Mutating a minibinder against a Sphingobium DUF2513 protein

The target was a DUF2513 domain-containing protein from Sphingobium.

Target sequence: MKRDPELIRDLMLAMEGAKSAELLKVPRLVGRDRLQVEHHFRLLTEAGLVTAGYVSPDGRRWIAIRLTWRGHEYLDQIRDPQVWRLTKAAMRKTGSWSLETMAAIAKSLIVARLGFLGVDVGI

Starting binder sequence: SEFERMAARYRGNPEGMRRYFRRLAEKVYAGEDRQAQVLDALAYMDSLPEEEALRLMYAAYLEAQQ

A model of the two together, with the target as the first chain:
């Protein structure tokens, strides 16, 4: 199953938007297959962006789910729709997919944006 | 706070907490795996110290509201 960066962002936004600090289940995403969402949740745990207080013996069920500090920082880098679009475009050009590379690209775009804010104030 | 009022109701009443948490979990979980998920959640709650179990129950309460 291929990694889907749009699904990852949507999943992390759903976890951040929950009323509870911790969840009993992985959020459902409209229009997404449950197995695909579960696969991406597992990838996010491996990357250290999410964590769970309980994992079932078969590794298929999680309880007390939350974003980690690193997960929150990552989400902040890709939250802005313009930064996100540009980050995705750059990732497609490299032909390589990596959370480390995606975070670095998003950071670079945020830094460049801060410079343009000083130039764009009058527009 | 709402948590503190709910916690006060169930502190020292582990059987009442477990029954209420089960009903909340049954509202949160759906589909063919529902009962397996509820049983996992109950087993996990049973493994926690009382204050952590109360926090998990409150989390289930918030999540059940959707």
């Amino acid at each position: 199953m291929k990694r889907d960066p749009e699904l990852i962002r949507d999943l992390m936004l759903a976890m951040e938007g929950a009323k509870s600090a911790e969840l009993l289940k992985v959020p459902r995403l409209v229009g997404r297959d449950r197995l695909q969402v579960e696969h991406h949740f597992r990838l996010l745990t491996e990357a250290g962006l999410v964590t769970a207080g309980y994992v079932s013996p078969d590794g298929r069920r999680w309880i007390a789910i939350r974003l980690t500090w690193r997960g929150h920082e990552y989400l902040d880098q890709i939250r802005d729709p313009q930064v996100w679009r540009l980050t995705k475009a750059a990732m497609r050009k490299t032909g390589s997919w990596s959370l480390e590379t995606m975070a670095a690209i998003a950071k670079s775009l945020i830094v460049a944006r801060l410079g343009f804010l000083g130039v764009d104030v009058g527009i | 706070s709402e948590f503190e009022r709910m916690a006060a109701r169930y502190r020292g009443n582990p059987e009442g907490m477990r029954r209420y948490f089960r009903r909340l979990a049954e509202k949160v979980y759906a589909g063919e795996d529902r009962q397996a998920q509820v049983l996992d959640a109950l087993a996990y709650m049973d493994s926690l110290p009382e204050e952590e179990a109360l926090r998990l129950m409150y989390a289930a309460y918030l999540e059940a509201q959707q």

All structures and outcomes described here were predicted by computation, and although plausible, none was verified by measurement.

The first variant was A25E/Q65L. Binder A25, in helix 2, had only grazed target L24, and binder Q65, at the end of helix 4, had only grazed target K19. In the presence of A25E/Q65L, predicted binding appeared greatly diminished. The model could not place the variant on the target with confidence, so there were no new contacts to examine. A glutamate beside a hydrophobic leucine may have been costly, but the two mutations could not be judged separately. The starting design remained the parent sequence.

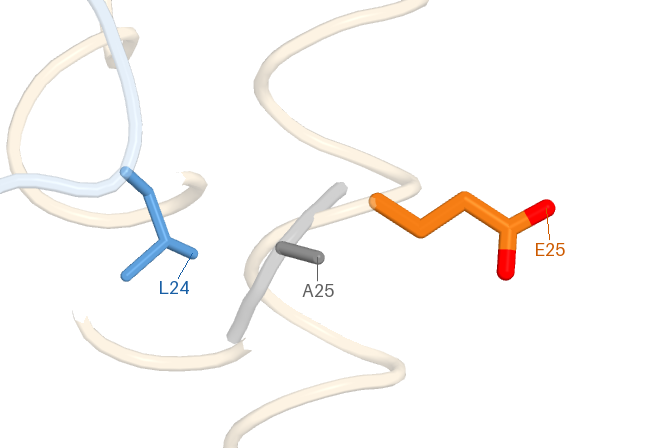
A25E beside target L24, with the variant laid onto the parent's pose and the old side chain in gray, the new one in orange and the target in blue. Only one of the repeated predictions is pictured each time, with dashes for its possible hydrogen bonds; the description keeps to bonds found in a majority of the models.

The next variant was E63M/Q65S, both in helix 4. Binder E63 had packed against target L23 and L24 and made a hydrogen bond to the backbone of L24, while Q65 had its faint contact with target K19. Introduced into the binder, the pair gave a predicted affinity that was severely compromised. Again, no reliable complex emerged. Methionine could supply packing but is a poor substitute for a carboxylate as a hydrogen bond acceptor, which offered one explanation, though Q65S might also have contributed. Both mutations were dropped.

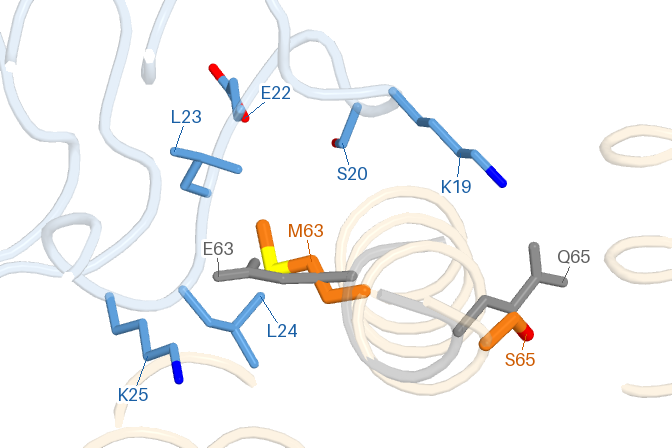
E63M/Q65S laid onto the parent's pose, near target K19, S20, E22, L23, L24 and K25.

V28I/Y44F involved two separate parts of the interface. Binder V28, in helix 2, had packed on target K25 and formed a backbone hydrogen bond with it. Binder Y44, in helix 3, had rested on target strand residues G53, Y54, I63 and A64. Following V28I/Y44F, the target was expected to be bound far worse than by the parent sequence. The binding arrangement became uncertain. Both mutations were chemically modest, one adding a carbon and the other removing a hydroxyl, so at least one of these sites probably had little tolerance for change. Neither was retained.

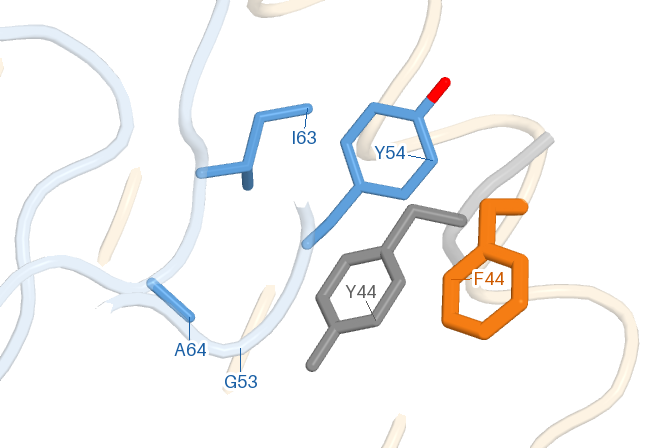
Y44F laid onto the parent's pose, with target G53, Y54, I63 and A64.

E63I changed only the binder glutamate that had packed on target L23 and L24 and bonded to the L24 backbone. Its effect on predicted binding was detrimental. Isoleucine still packed on both leucines and also reached target S20, but the hydrogen bond was gone. Elsewhere, binder V28 shifted its packing from target K25 to L24, binder D40 gained a hydrogen bond to target Y54, and binder Q66 packed on target K19. These gains evidently did not compensate. As with methionine, the likely lesson was that a hydrophobic side chain could cover the leucines but could not satisfy the polar backbone beside them. E63 was kept.

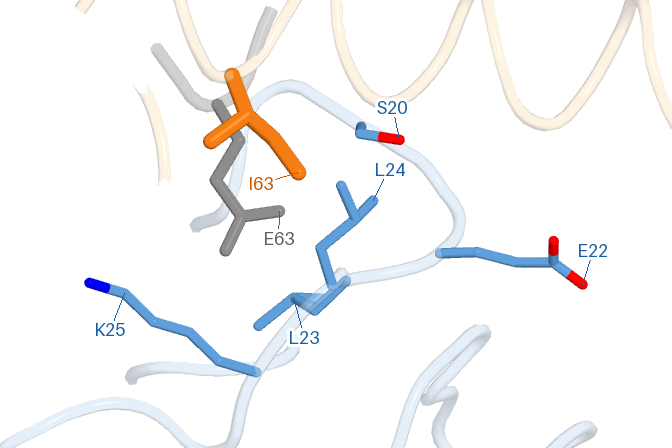
E63I with target S20, E22, L23, L24 and K25.

In A25S/L62I, one mutation replaced the binder alanine at the edge of target L24, and the other replaced a helix 4 leucine that had packed on target K19 and S20. The computed verdict was essentially unchanged binding. Serine grazed L24 as alanine had, isoleucine preserved the packing on K19 and S20, and binder A30 picked up a backbone hydrogen bond to target R28. A small residue had replaced a small one and a hydrophobic residue had replaced its isomer, which probably left the fit much as it was. With no clear gain, the parent sequence stayed the same.

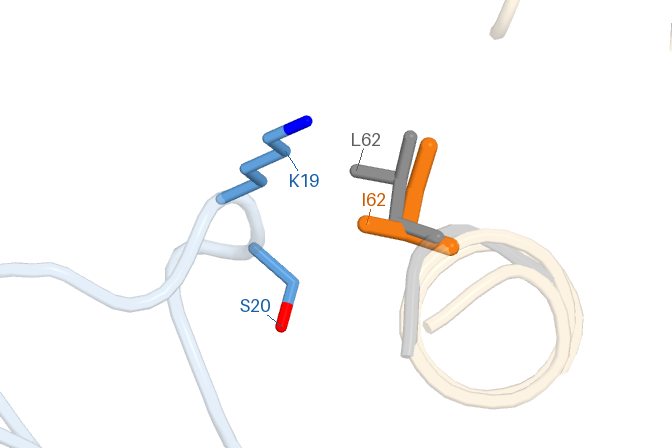
L62I with target K19 and S20.

R23E/R34E reversed the charge of two binder arginines, in helices 2 and 3 respectively, neither of which had any persistent contact with the target. If these mutations were made, the model suggested, binding would probably be improved. The new glutamates made no lasting contacts either. However, binder E32, in the loop between those helices, formed salt bridges with target K25 and R28, and binder D40 gained a hydrogen bond to target Y54. This face of the target was rich in lysine and arginine, so a more negative binder may have approached it more easily and allowed E32 to engage. The share of each mutation was unknown. Both were carried forward in the new parent sequence.

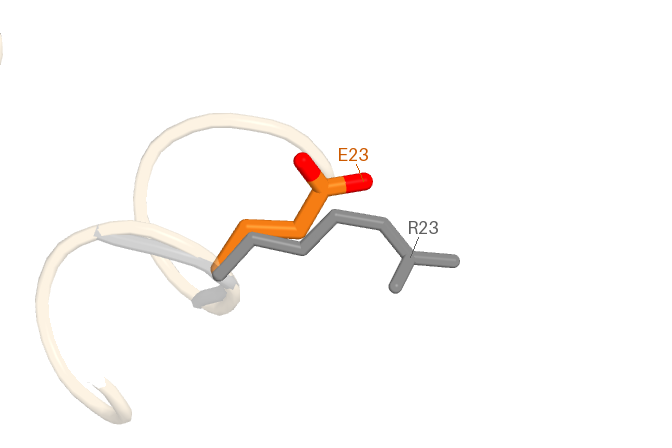
R23E on the binder, with no target residue close enough to be drawn.

A59R replaced a helix 4 alanine that had lightly touched target loop residues S20, E22 and L24. In the presence of A59R, modelled binding appeared strongly diminished. The arginine packed on S20 and E22 and made a salt bridge with E22. At the same time, binder E32 lost its salt bridge to target K25, and binder E63 lost a hydrogen bond that it made to the K25 backbone in this parent. Accommodating the long side chain may have disturbed the way the target loop sat against the binder, so that an attractive local charge pair came at a greater cost elsewhere. The mutation was discarded.

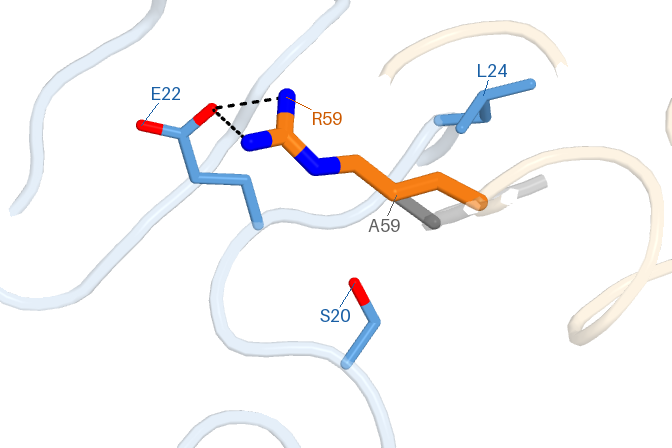
A59R with target S20, E22 and L24.

Q65N shortened the binder glutamine that had brushed target K19. Introduced into the binder, it gave a predicted affinity that was roughly conserved. Asparagine had no stable contact with the target, suggesting that the original contact had been worth little. This also made the mutations at binder positions 25 and 63 the likelier culprits in A25E/Q65L and E63M/Q65S, although leucine and serine at position 65 had not been tested alone. The parent sequence kept Q65.

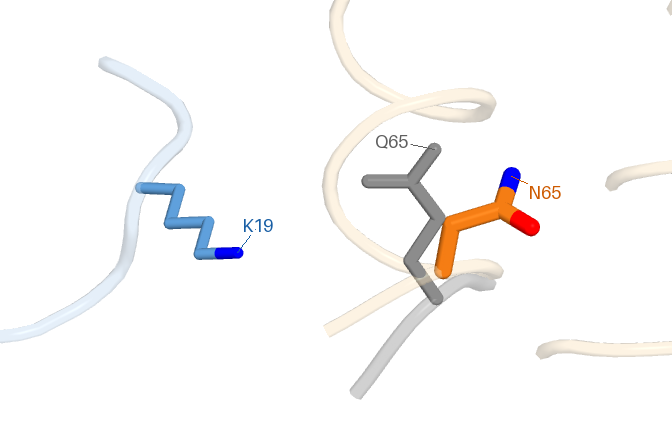
Q65N near target K19.

A59N put a medium-sized polar residue in place of the binder alanine bordering target S20, E22 and L24. Following A59N, the target was predicted to be bound about as well as by the parent sequence. N59 made a backbone hydrogen bond with target S20, while binder D40 lost its hydrogen bond to target Y54. As with arginine, a local gain accompanied a distant loss, but here the two may have roughly cancelled. The mutation was not adopted.

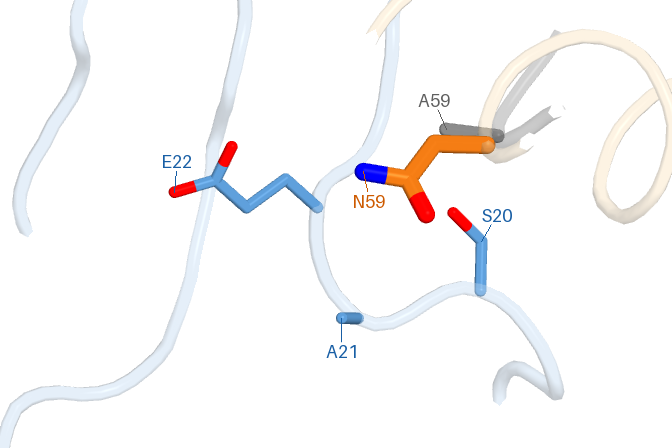
A59N with target S20, A21 and E22.

L39S replaced a leucine in binder helix 3 that had no regular contact with the target. The effect of L39S on computed binding was neutral. Serine likewise stayed clear of the target. Although position 39 was next in sequence to the interface residue D40, neighbors in a helix point in different directions, which probably explained the tolerance of so large a chemical change. L39 remained in the parent sequence.

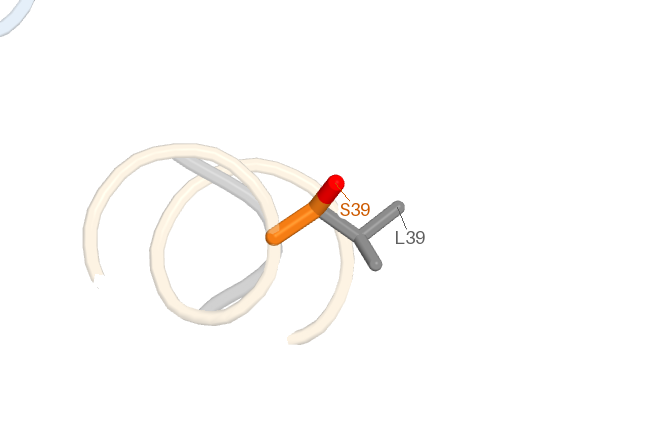
L39S on the binder, with no target residue near enough to show.

Y44Q changed the binder tyrosine that had lain across target G53, Y54, I63 and A64. The predicted verdict was sharply reduced binding. The variant had no dependable docked position. Glycine and alanine leave a shallow surface on a strand that a flat ring can cover, and a flexible, polar glutamine probably could not do the same. Phenylalanine had also belonged to a poorly faring variant, so a ring alone might not suffice, but the accompanying V28I left that question open. Y44 was kept.

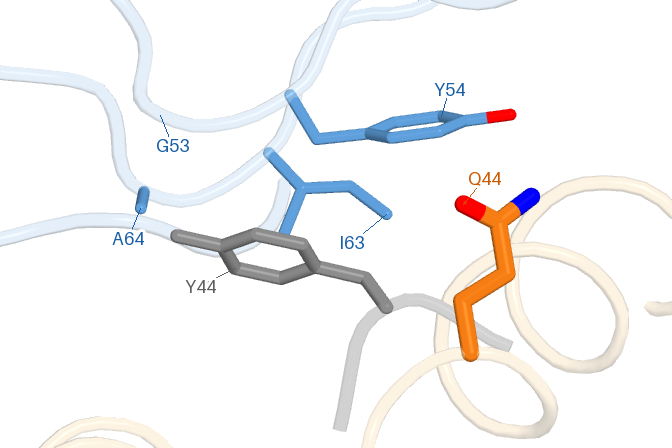
Y44Q laid onto the parent's pose, with target G53, Y54, I63 and A64.

Q37F replaced a glutamine in binder helix 3 that had packed on target R61. If Q37F were made, binding would probably be improved, according to the model. Phenylalanine kept the R61 contact and extended to target I63. Around it, binder A36 packed on R61, binder E32 packed on target K25, and binder G31 made a backbone hydrogen bond to target R28. Binder Y44 gave up its contact with I63, and binder E63 lost its bond to the K25 backbone. An aromatic ring can lie along an arginine while also covering an isoleucine, and this may have seated the start of helix 3 and the preceding loop more snugly. Q37F joined R23E/R34E in the parent sequence.

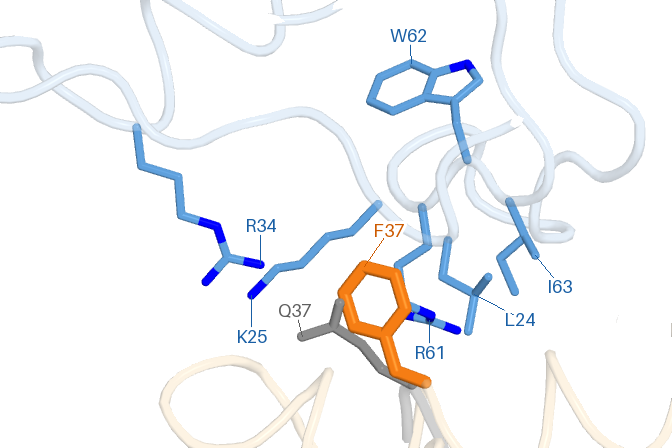
Q37F with target L24, K25, R34, R61, W62 and I63.

A59N was then made in this parent, where the binder alanine still lightly touched target S20, E22 and L24. In its presence, predicted binding appeared diminished. N59 again made a backbone hydrogen bond with S20. However, the contacts of binder G31 with target R28, A36 with target R61 and F37 with target I63 disappeared, while binder Y44 and E63 regained the contacts they had lost with Q37F. The asparagine thus seemed to undo the seating that came with F37, which would explain why a previously neutral mutation now carried a cost. A59 was retained.

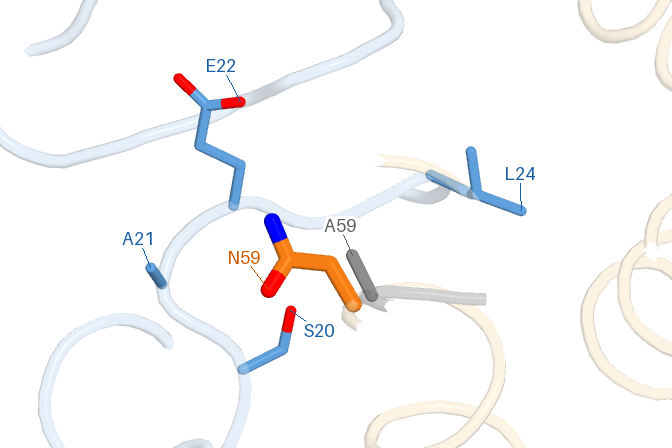
A59N in the F37-containing binder, with target S20, A21, E22 and L24.

E32Q removed the charge from the binder loop glutamate while nearly preserving its shape. E32 had packed on target K25 and formed salt bridges with target K25, R28 and R34. Introduced into the binder, E32Q gave an expected affinity that was heavily compromised. Glutamine made no sustained contact, and binder V28 also lost its packing on target L24 and K25 and its backbone bond to K25. New contacts appeared, from binder D33 to target R34, D40 to target I63 and Y44 to the backbone of target G53, but did not make up the difference. The negative charge had most likely anchored this whole edge of the interface. The parent sequence kept E32.

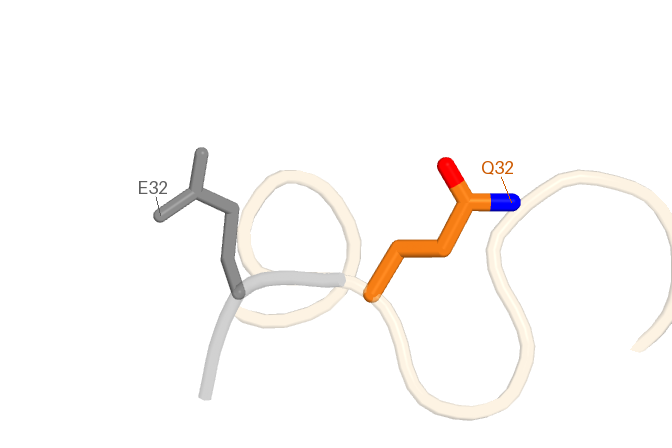
E32Q, with the earlier binder laid onto the new pose and no target residue close enough to be drawn.

A36G removed the methyl group with which this helix 3 residue of the binder had packed on target R61. Following A36G, the target was expected to be bound worse than by the parent sequence. Glycine scarcely reached R61. Binder V28 lost its packing on target L24, G31 its bond to target R28 and E32 its packing on target K25, although binder Y44 and E63 recovered their contacts with target I63 and the K25 backbone. The lost methyl and the greater flexibility of glycine in a helix may both have loosened this region. The mutation was set aside.

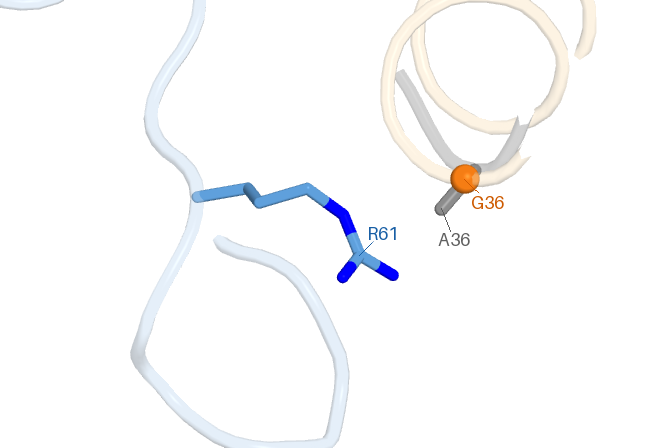
A36G beside target R61.

A59V placed a branched hydrophobic side chain where the binder alanine had skimmed target S20, E22 and L24. Its effect on modelled binding was detrimental. Valine packed on S20 and L24, but binder A60 lost its packing on L24, L62 on S20 and V28 on target K25. As with arginine and asparagine, a larger residue at position 59 gained contacts of its own while others were lost, probably because it shifted the binder against the target loop. A59 stayed.

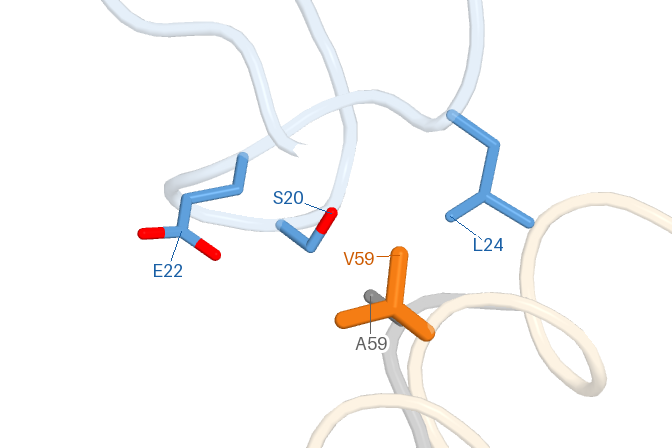
A59V with target S20, E22 and L24.

The best design overall was therefore the starting binder with R23E/R34E/Q37F. It was predicted to bind far better than the start, and its interface was modelled with confidence.

Final binder sequence: SEFERMAARYRGNPEGMRRYFRELAEKVYAGEDEQAFVLDALAYMDSLPEEEALRLMYAAYLEAQQ

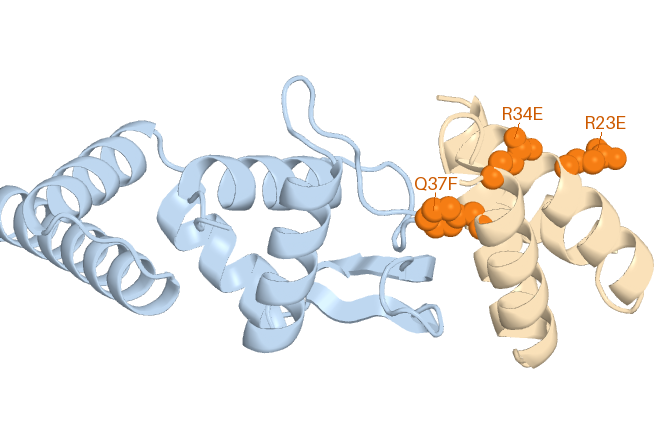
The whole final complex, with the target in pale blue, the binder in pale orange and the side chains that differ from the start as orange spheres.

Taken together, the predictions favored a binder that combined packing with backbone hydrogen bonds along the target loop from K19 to K25. Binder F21, V28, Y29, A60 and E63 surrounded target L24, with Y29 and E63 bonding to its backbone and V28 bonding to target K25. Glutamate was preferred to hydrophobic residues at position 63. Leucine or isoleucine served at position 62 against target K19 and S20, small residues suited position 25, and no larger residue improved on alanine at position 59.

Against the target's basic residues, the predictions favored negative charge: binder E32 facing target K25, R28 and R34, binder D40 facing target R61, and glutamates at binder positions 23 and 34, tested only as a pair. Against the target strands and adjoining R61, they favored aromatic rings, with binder Y44 over G53, Y54 and A64 and binder F37 over R61 and I63, supported by alanine at position 36. The changes to avoid, by these predictions, were neutralizing E32, removing the ring of Y44, making position 63 hydrophobic, putting glycine at position 36 and adding bulk at position 59.